The target was a nuclear transport factor 2 family protein from Nocardia: MGATRTRELFQQHLEYWKVGDLDGLMKDFHPDAFMISGTGVIKGLDNIRDFYAYVFEKVLPADVRAGLVFDKQQYEGDAVFSEWSGPGIVYAADTMVVRDNLKWCETFAAVYATGA

The starting binder was a nanobody (VHH) of 125 residues: DVQLVESGGGLVNPGGSLRLSCAASGRISEDYAMGWFRQAPGKEREFVVAISWRGMTVDAVSLEGRFTISRDNAKNTVYLQINSLRPEDTAVYYCASVDWVKLFSGDVDAPDTYWGQGTLVTVSS

Backbone model:
Amino acid sequence: MGATRTRELFQQHLEYWKVGDLDGLMKDFHPDAFMISGTGVIKGLDNIRDFYAYVFEKVLPADVRAGLVFDKQQYEGDAVFSEWSGPGIVYAADTMVVRDNLKWCETFAAVYATGA
Amino acid sequence: DVQLVESGGGLVNPGGSLRLSCAASGRISEDYAMGWFRQAPGKEREFVVAISWRGMTVDAVSLEGRFTISRDNAKNTVYLQINSLRPEDTAVYYCASVDWVKLFSGDVDAPDTYWGQGTLVTVSS
């Protein structure tokens, strides 16, 4: 079985993410949510929404999202680690941390295919 | 054929504030972030903050909210408000136009990145 709430939130997150349902995706974020990458921090729901809107439109449009492979999820308490890949993306990893039954912190990193 | 011109640098006391401006000439695609980097003497250039056409912001870790970017699309200009200035903030501040994918991958030296000439901020010690 495992951490039921964390699994439910993350699996729902993946489904909204795959289809590009931004409104559905945003329902599950904690009001104090933030995202971290090697570049910096994205804080607050308006910024997170705009980030995902950009991703769905410019980085991972529907045809790219159709080719994504979600290889592995590992759960520990309120956290999940996910590995994925796809067209133009050699390897990507996310960690999601749940707080108050909502998505509170997400980290991400990706290795992109070289543009040569 | 985008040119970026920074202004607003200068000498300031610790605890003070400055507002930097970056005016862009030419059209900047919605795929590009506008942002600020800085380079202190003898150090590598580091990311400070960026903003999307739609107003999404990304802040460098550890800036403690002292740096606020804003954008006036009608004037094709971005602003950097720097508050609670510290001697460690002394640097040349560069405005840049960077593709979002390249910003997140760290590839800011790509040929389609545009850089301003920089404006010096000096915080007395």

The site combined a target loop (S37 to G40), strand residues (V41, I42, F108, Y112) and a helical face (N47, D50, F51, Y54, E57, K58, V59). The binder's CDR2 lay along target V41 and N47, CDR3 covered target T39 and nearby aromatic residues, and CDR1 reached target K58.

All structures and binding effects here were computed, not measured. Numbering is sequential along each chain rather than by an antibody scheme, and residues belong to the binder unless marked as the target's. Each design was made from the working design, the best up to that point, and compared with it.

## Design 1: positions 100 and 106

W100->F with G106->Q brought a large gain in predicted affinity. In CDR3, W100 had rested against target Y54, while the smaller phenylalanine ring met both target F51 and Y54. Q106 brushed target G38 and T39, where glycine had made no steady contact, and framework V61 left target G40. Either mutation could have supplied the gain, and both entered the working design.

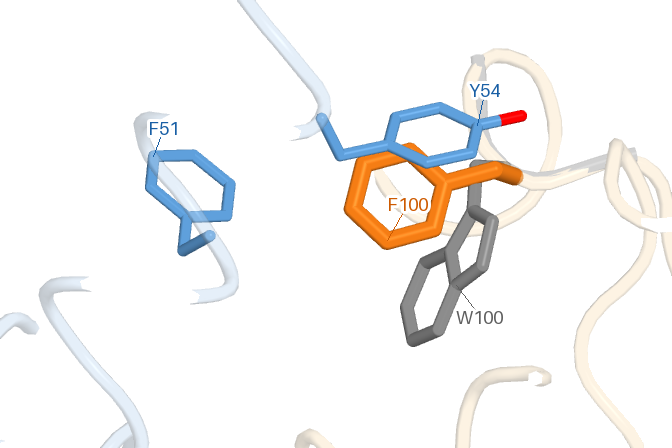
W100->F beside target F51 and Y54, with the old side chain gray, the new one orange and target residues blue. These views use one predicted model apiece and draw its polar contacts as dashes; a bond that most other predictions lack is treated as absent in the text.

## Design 2: positions 59 and 104

D59->M with F104->L yielded a binder predicted to grip the target less firmly. In CDR2, M59 kept the backbone hydrogen bond with target V41. In CDR3, L104 retained target F51 and added a backbone hydrogen bond to target T39, but lost target I42 and F108. Leucine probably filled this hydrophobic patch less well, and new salt bridges from E30 to target K58 and E64 to target K43 did not rescue the pair.

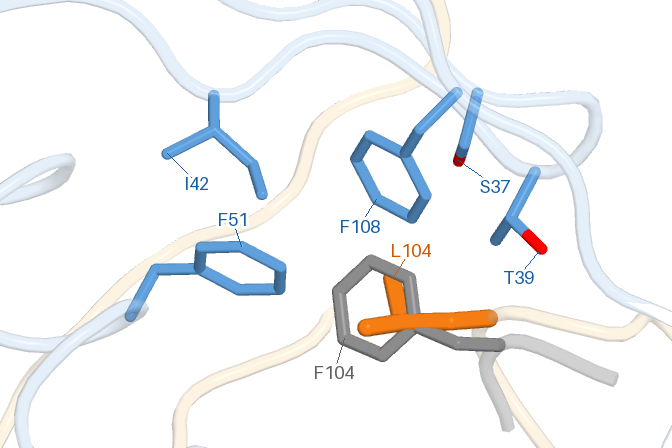
F104->L among target S37, T39, I42, F51 and F108.

## Design 3: positions 57 and 59

The variant carrying T57->P and D59->R showed reduced binding in the prediction and was dropped. T57 in CDR2 had hydrogen-bonded to target N47 through both backbone and side chain, whereas proline only grazed target V41, I42 and N47. Since R59 preserved the backbone bond with target V41, the likelier cause was proline, which has neither a hydroxyl nor a backbone NH.

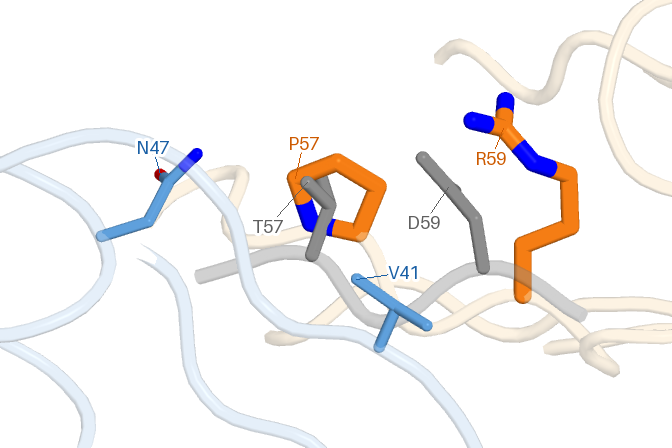
T57->P and D59->R beside target V41 and N47.

## Design 4: positions 54 and 55

Computed against the working design, R54->F with G55->Y was strongly negative for binding. These CDR2 positions had been peripheral, with R54 skimming target D50 and G55 skimming target N47. The variant could not be placed reliably on the target. Removing a positive charge near an acidic residue may have mattered, but such light contacts did not explain the size of the loss.

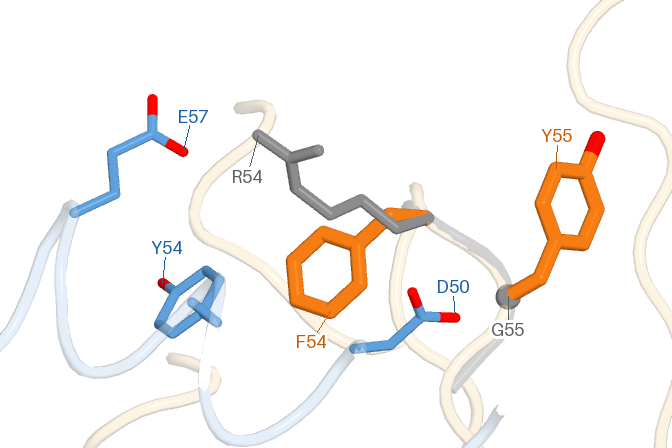
R54->F and G55->Y laid onto the earlier design's pose, near target D50, Y54 and E57.

## Design 5: positions 57 and 106

Introduced together, T57->Q and Q106->L severely compromised predicted affinity, leaving no dependable binding geometry. Glutamine is polar but longer than threonine, so it may have failed to reproduce the close hydrogen bonding to target N47. Leucine also removed a polar group beside target G38 and T39, and the two effects could not be separated.

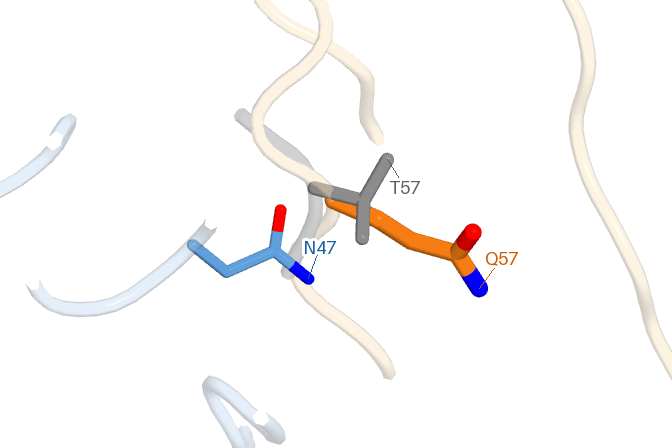
T57->Q beside target N47.

## Design 6: positions 103 and 104

It seemed that L103->T with F104->W left predicted affinity far lower. L103 had lain against target T39 and made a backbone hydrogen bond to it, while F104 had nestled among target I42, F51 and F108. The new arrangement was uncertain, but threonine offered less hydrophobic surface, and tryptophan may have been too large for the space phenylalanine filled.

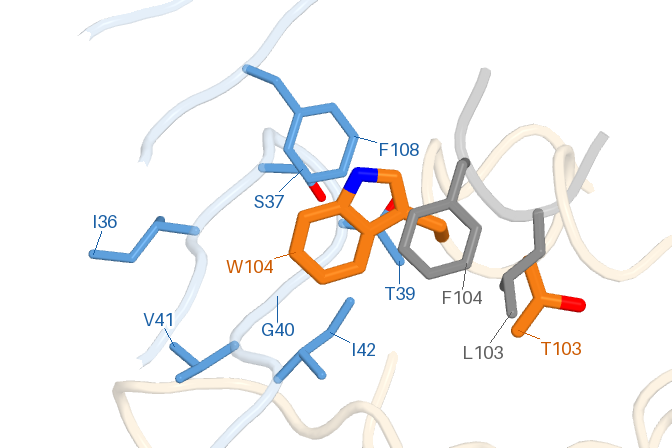
L103->T and F104->W laid onto the earlier design's pose, with target residues including T39, I42 and F108.

## Design 7: positions 56 and 106

M56->N with Q106->H led to a large loss of predicted affinity, and no trustworthy complex emerged. M56 in CDR2 had spanned target I42, N47, D50 and F51. A shorter, polar asparagine was probably a poor partner for the hydrophobic part of that surface, although histidine, replacing a light contact with target G38 and T39, may have contributed.

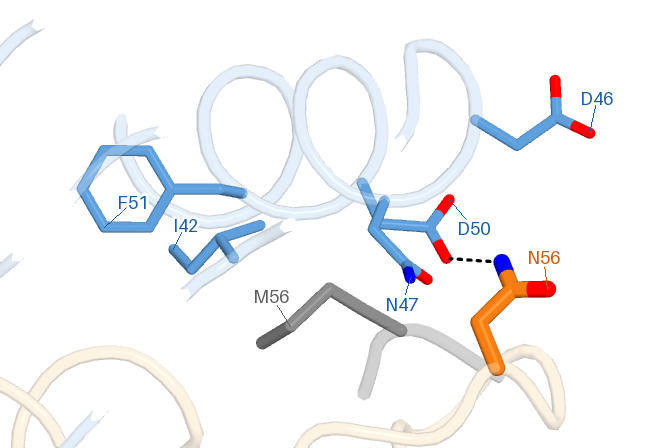
M56->N among target I42, D46, N47, D50 and F51.

## Design 8: positions 30 and 55

E30->D with G55->P produced a binder expected to hold the target far less firmly. E30 in CDR1 had only grazed target Y54, as G55 had target N47, and the variant's placement was unresolved, so contacts gave little explanation. Proline may have forced a backbone shape that displaced neighbouring M56 and T57.

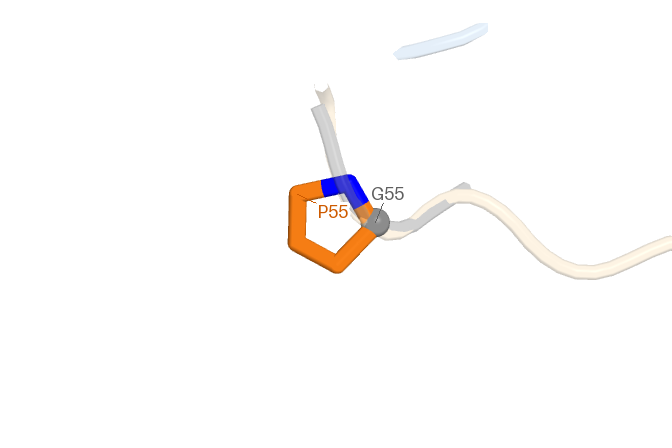
G55->P, with no target residue close enough to be drawn.

## Design 9: positions 58 and 106

The variant with V58->F and Q106->H showed greatly reduced modelled binding and no well-defined position on the target. V58 in CDR2 had fitted against target G40, V41 and I42, next to the backbone bond made by D59. A phenyl ring may have crowded that close approach, though histidine at 106 again could not be excluded as a cause.

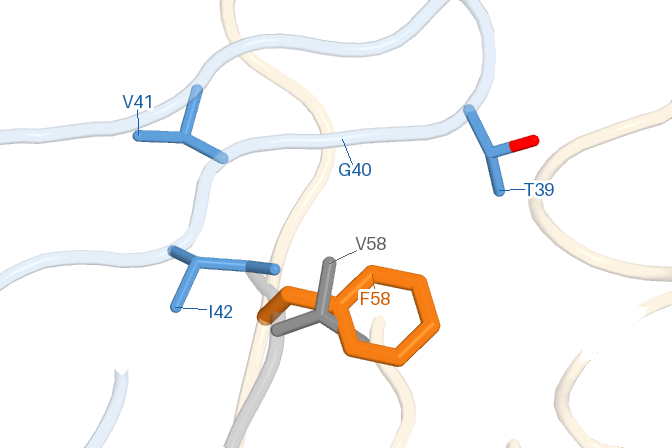
V58->F beside target T39, G40, V41 and I42.

## Design 10: positions 31 and 105

The computed outcome of D31->Y with S105->D was sharply negative for binding. D31 in CDR1 had formed a salt bridge with target K58 and a backbone hydrogen bond to target Y54, while S105 in CDR3 had touched target Y112. No reliable structure showed what replaced these contacts. Tyrosine could not supply the charge pair, and aspartate may have been unwelcome against an aromatic ring.

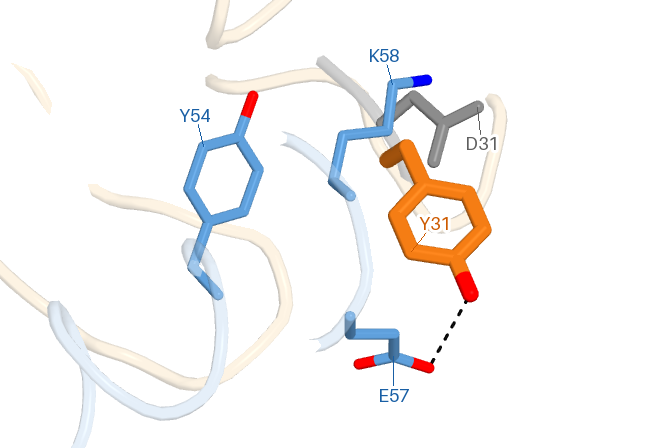
D31->Y near target Y54, E57 and K58.

## Design 11: positions 55 and 104

Placed in the binder, G55->S and F104->V gave a much poorer predicted affinity, with no credible docking arrangement. Valine was probably too short to bridge target I42, F51 and F108 as phenylalanine had. Serine altered only a marginal contact with target N47, making it the less likely cause, although it was not tested alone.

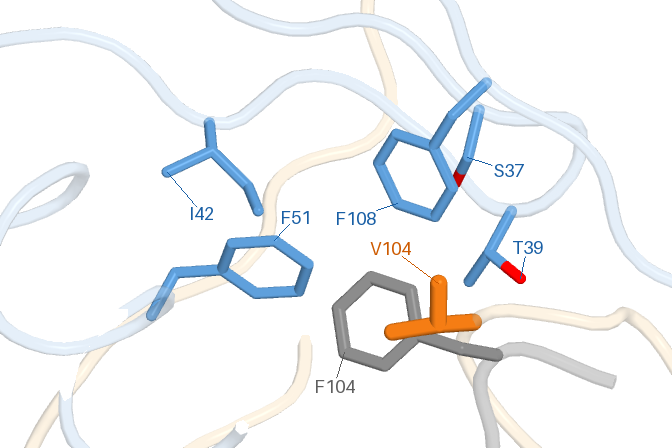
F104->V among target S37, T39, I42, F51 and F108.

## Design 12: positions 54 and 100

R54->E with F100->W appeared to leave computed affinity far lower, and the complex was too uncertain to interpret. F100 had contacted target F51 and Y54, but the starting binder had already accommodated tryptophan there. Suspicion therefore fell more on the charge reversal at 54, which could have set glutamate against acidic target D50.

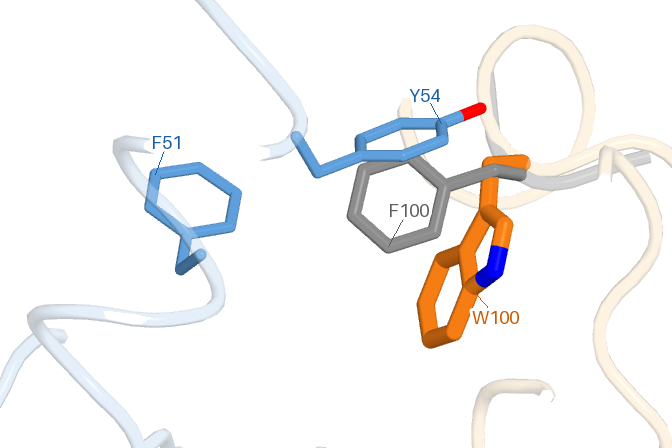
F100->W beside target F51 and Y54.

## Design 13: positions 54 and 105

R54->K with S105->R came out at about parity in predicted affinity. Lysine kept the positive charge and the glancing contact with target D50, and R105 lay against target Y112 as serine had. F104 gained a backbone hydrogen bond to target T39 without evident benefit. Both positions apparently tolerated a basic side chain, but design 1 remained the working design.

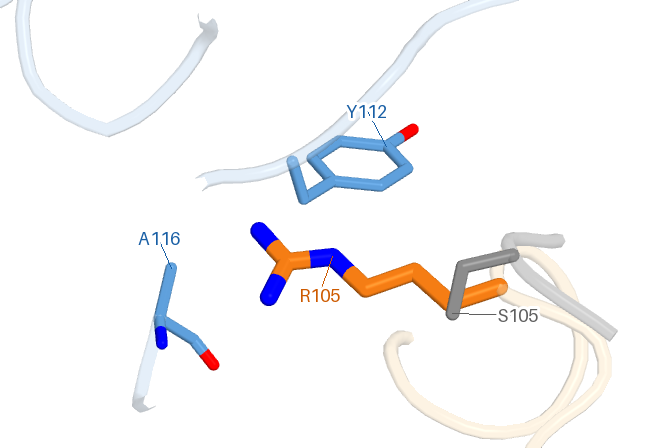
S105->R near target Y112 and A116.

## Design 14: positions 56 and 104

M56->S with F104->L yielded a binder with a far weaker predicted grip and no convincing fit to the site. M56 and F104 had converged on target I42 and F51 from different loops. Shrinking both probably left that shared hydrophobic patch poorly covered, consistent with the earlier losses involving either position.

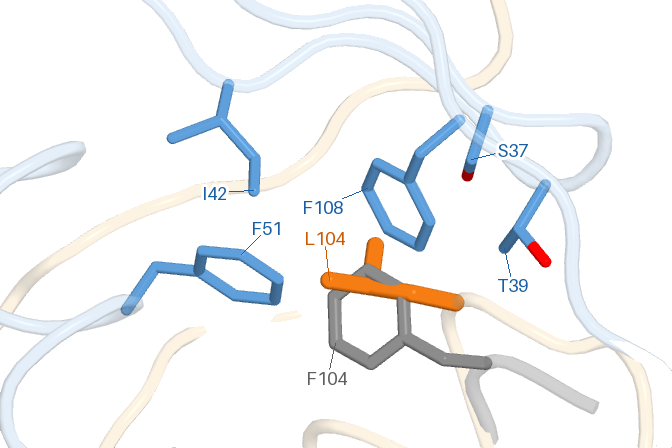
F104->L with target S37, T39, I42, F51 and F108 around it.

## Design 15: positions 33 and 103

The variant combining A33->F and L103->F showed improved predicted binding and became the working design. Position 33 in CDR1 had no steady target contact before or after, and F103 kept leucine's packing and backbone hydrogen bond at target T39. Elsewhere, F100 gained target V55 and V59 and F104 gained target S37, while V58 lost target I42 and S105 lost target Y112. One or both new rings may have helped indirectly by reseating CDR3.

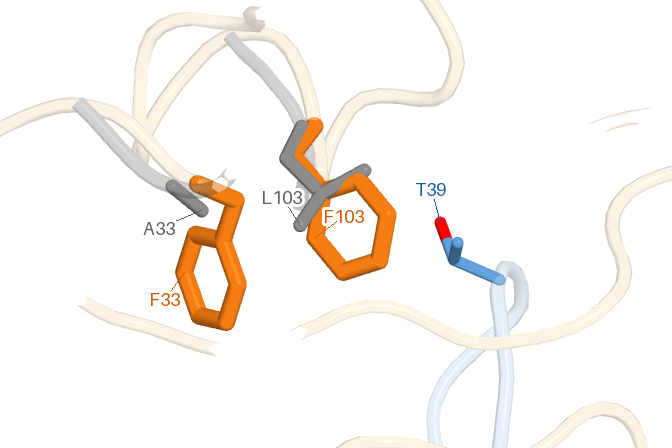
L103->F and A33->F, shown with target T39.

## Design 16: positions 31 and 56

Computed against the new working design, D31->W with M56->H was strongly negative for binding. W31 lay across target Y54, E57 and K58, but gave up the salt bridge and backbone hydrogen bond. H56 met target D46, N47 and D50 while losing hydrophobic target I42 and F51, and F104 left target S37. These losses apparently outweighed new polar bonds from S52 and R54 to target D50 and the return of V58 to target I42.

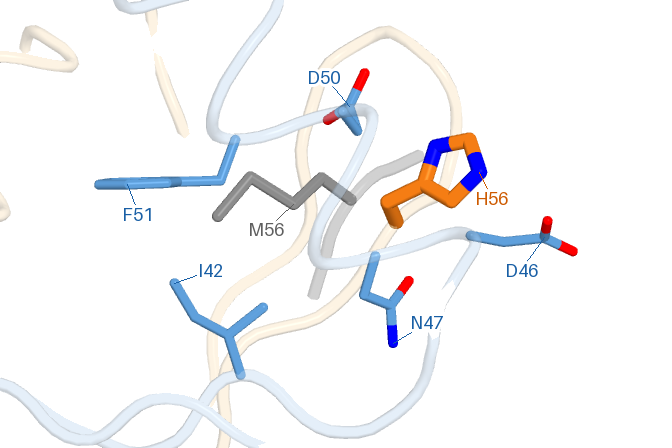
M56->H among target I42, D46, N47, D50 and F51.

## Design 17: positions 55 and 59

Introduced into CDR2, G55->F and D59->N roughly conserved predicted affinity and were not carried forward. Despite its bulk, F55 only brushed target N47, as glycine had. N59 kept the bond with target V41, which ran between backbones and so did not require an acidic side chain.

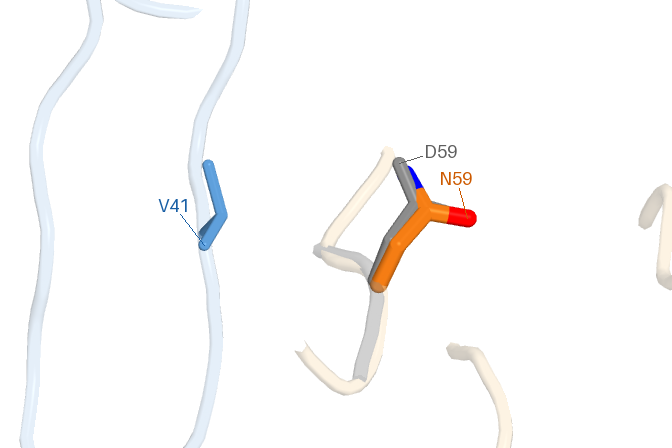
D59->N beside target V41.

## Design 18: positions 100 and 113

It seemed that F100->W with T113->S left predicted affinity higher, and both mutations were kept. W100 held target F51 and Y54 but lost target V55 and V59, while position 113 in CDR3 made no steady target contact with either side chain. These contacts did not explain the gain. Tryptophan may have suited the loop once F33 and F103 were present, or serine may have acted indirectly.

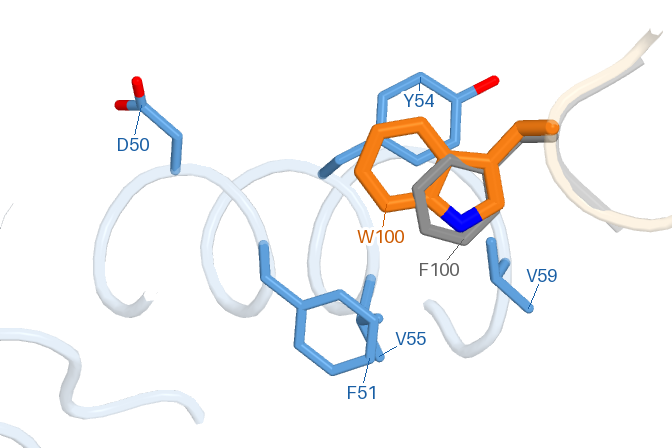
F100->W among target D50, F51, Y54, V55 and V59.

## The resulting binder and the target's preferences

Design 18 was the best overall: DVQLVESGGGLVNPGGSLRLSCAASGRISEDYFMGWFRQAPGKEREFVVAISWRGMTVDAVSLEGRFTISRDNAKNTVYLQINSLRPEDTAVYYCASVDWVKFFSQDVDAPDSYWGQGTLVTVSS

It carried A33->F, L103->F, G106->Q and T113->S, with position 100 back at tryptophan. Its predicted binding was far better than that of the start, and its interface was modelled with confidence. In that complex, Q106 rested against target G38 and T39, V101 met target V59 and Y112, and R54 formed a salt bridge with target E57.

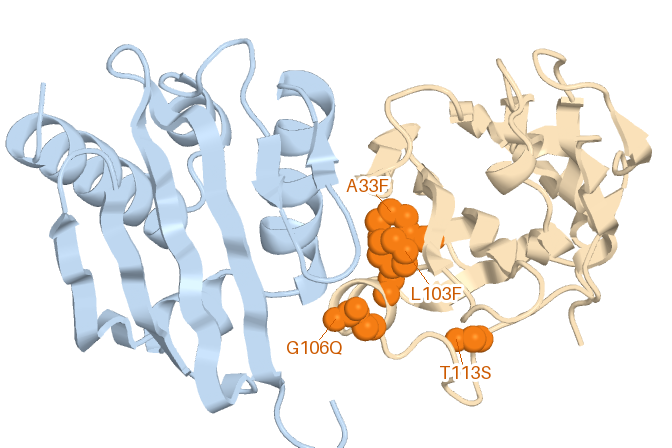
The whole final complex, with the target pale blue, the binder pale orange and side chains that differ from the start as orange spheres.

The predictions favored hydrophobic cover over target I42 and F51, supplied by methionine at 56 and phenylalanine at 104. They also favored an aromatic ring at 100 against target F51 and Y54, and a large hydrophobic residue at 103 over target T39, with F103 and F33 together doing best. Around this core, the better designs kept D31 paired with target K58, T57 bonded to target N47, a compact V58, a positive charge at 54 and glutamine at 106. Position 59 held target V41 through its backbone, and there was room for phenylalanine at 55 or arginine at 105.

The predictions disfavored designs with smaller or larger replacements for F104, polar residues at 56, aromatics at 31 or 58, proline at 55 or 57, glutamine at 57, or no positive charge at 54. Because every design changed two residues, each preference for a single position remained an inference.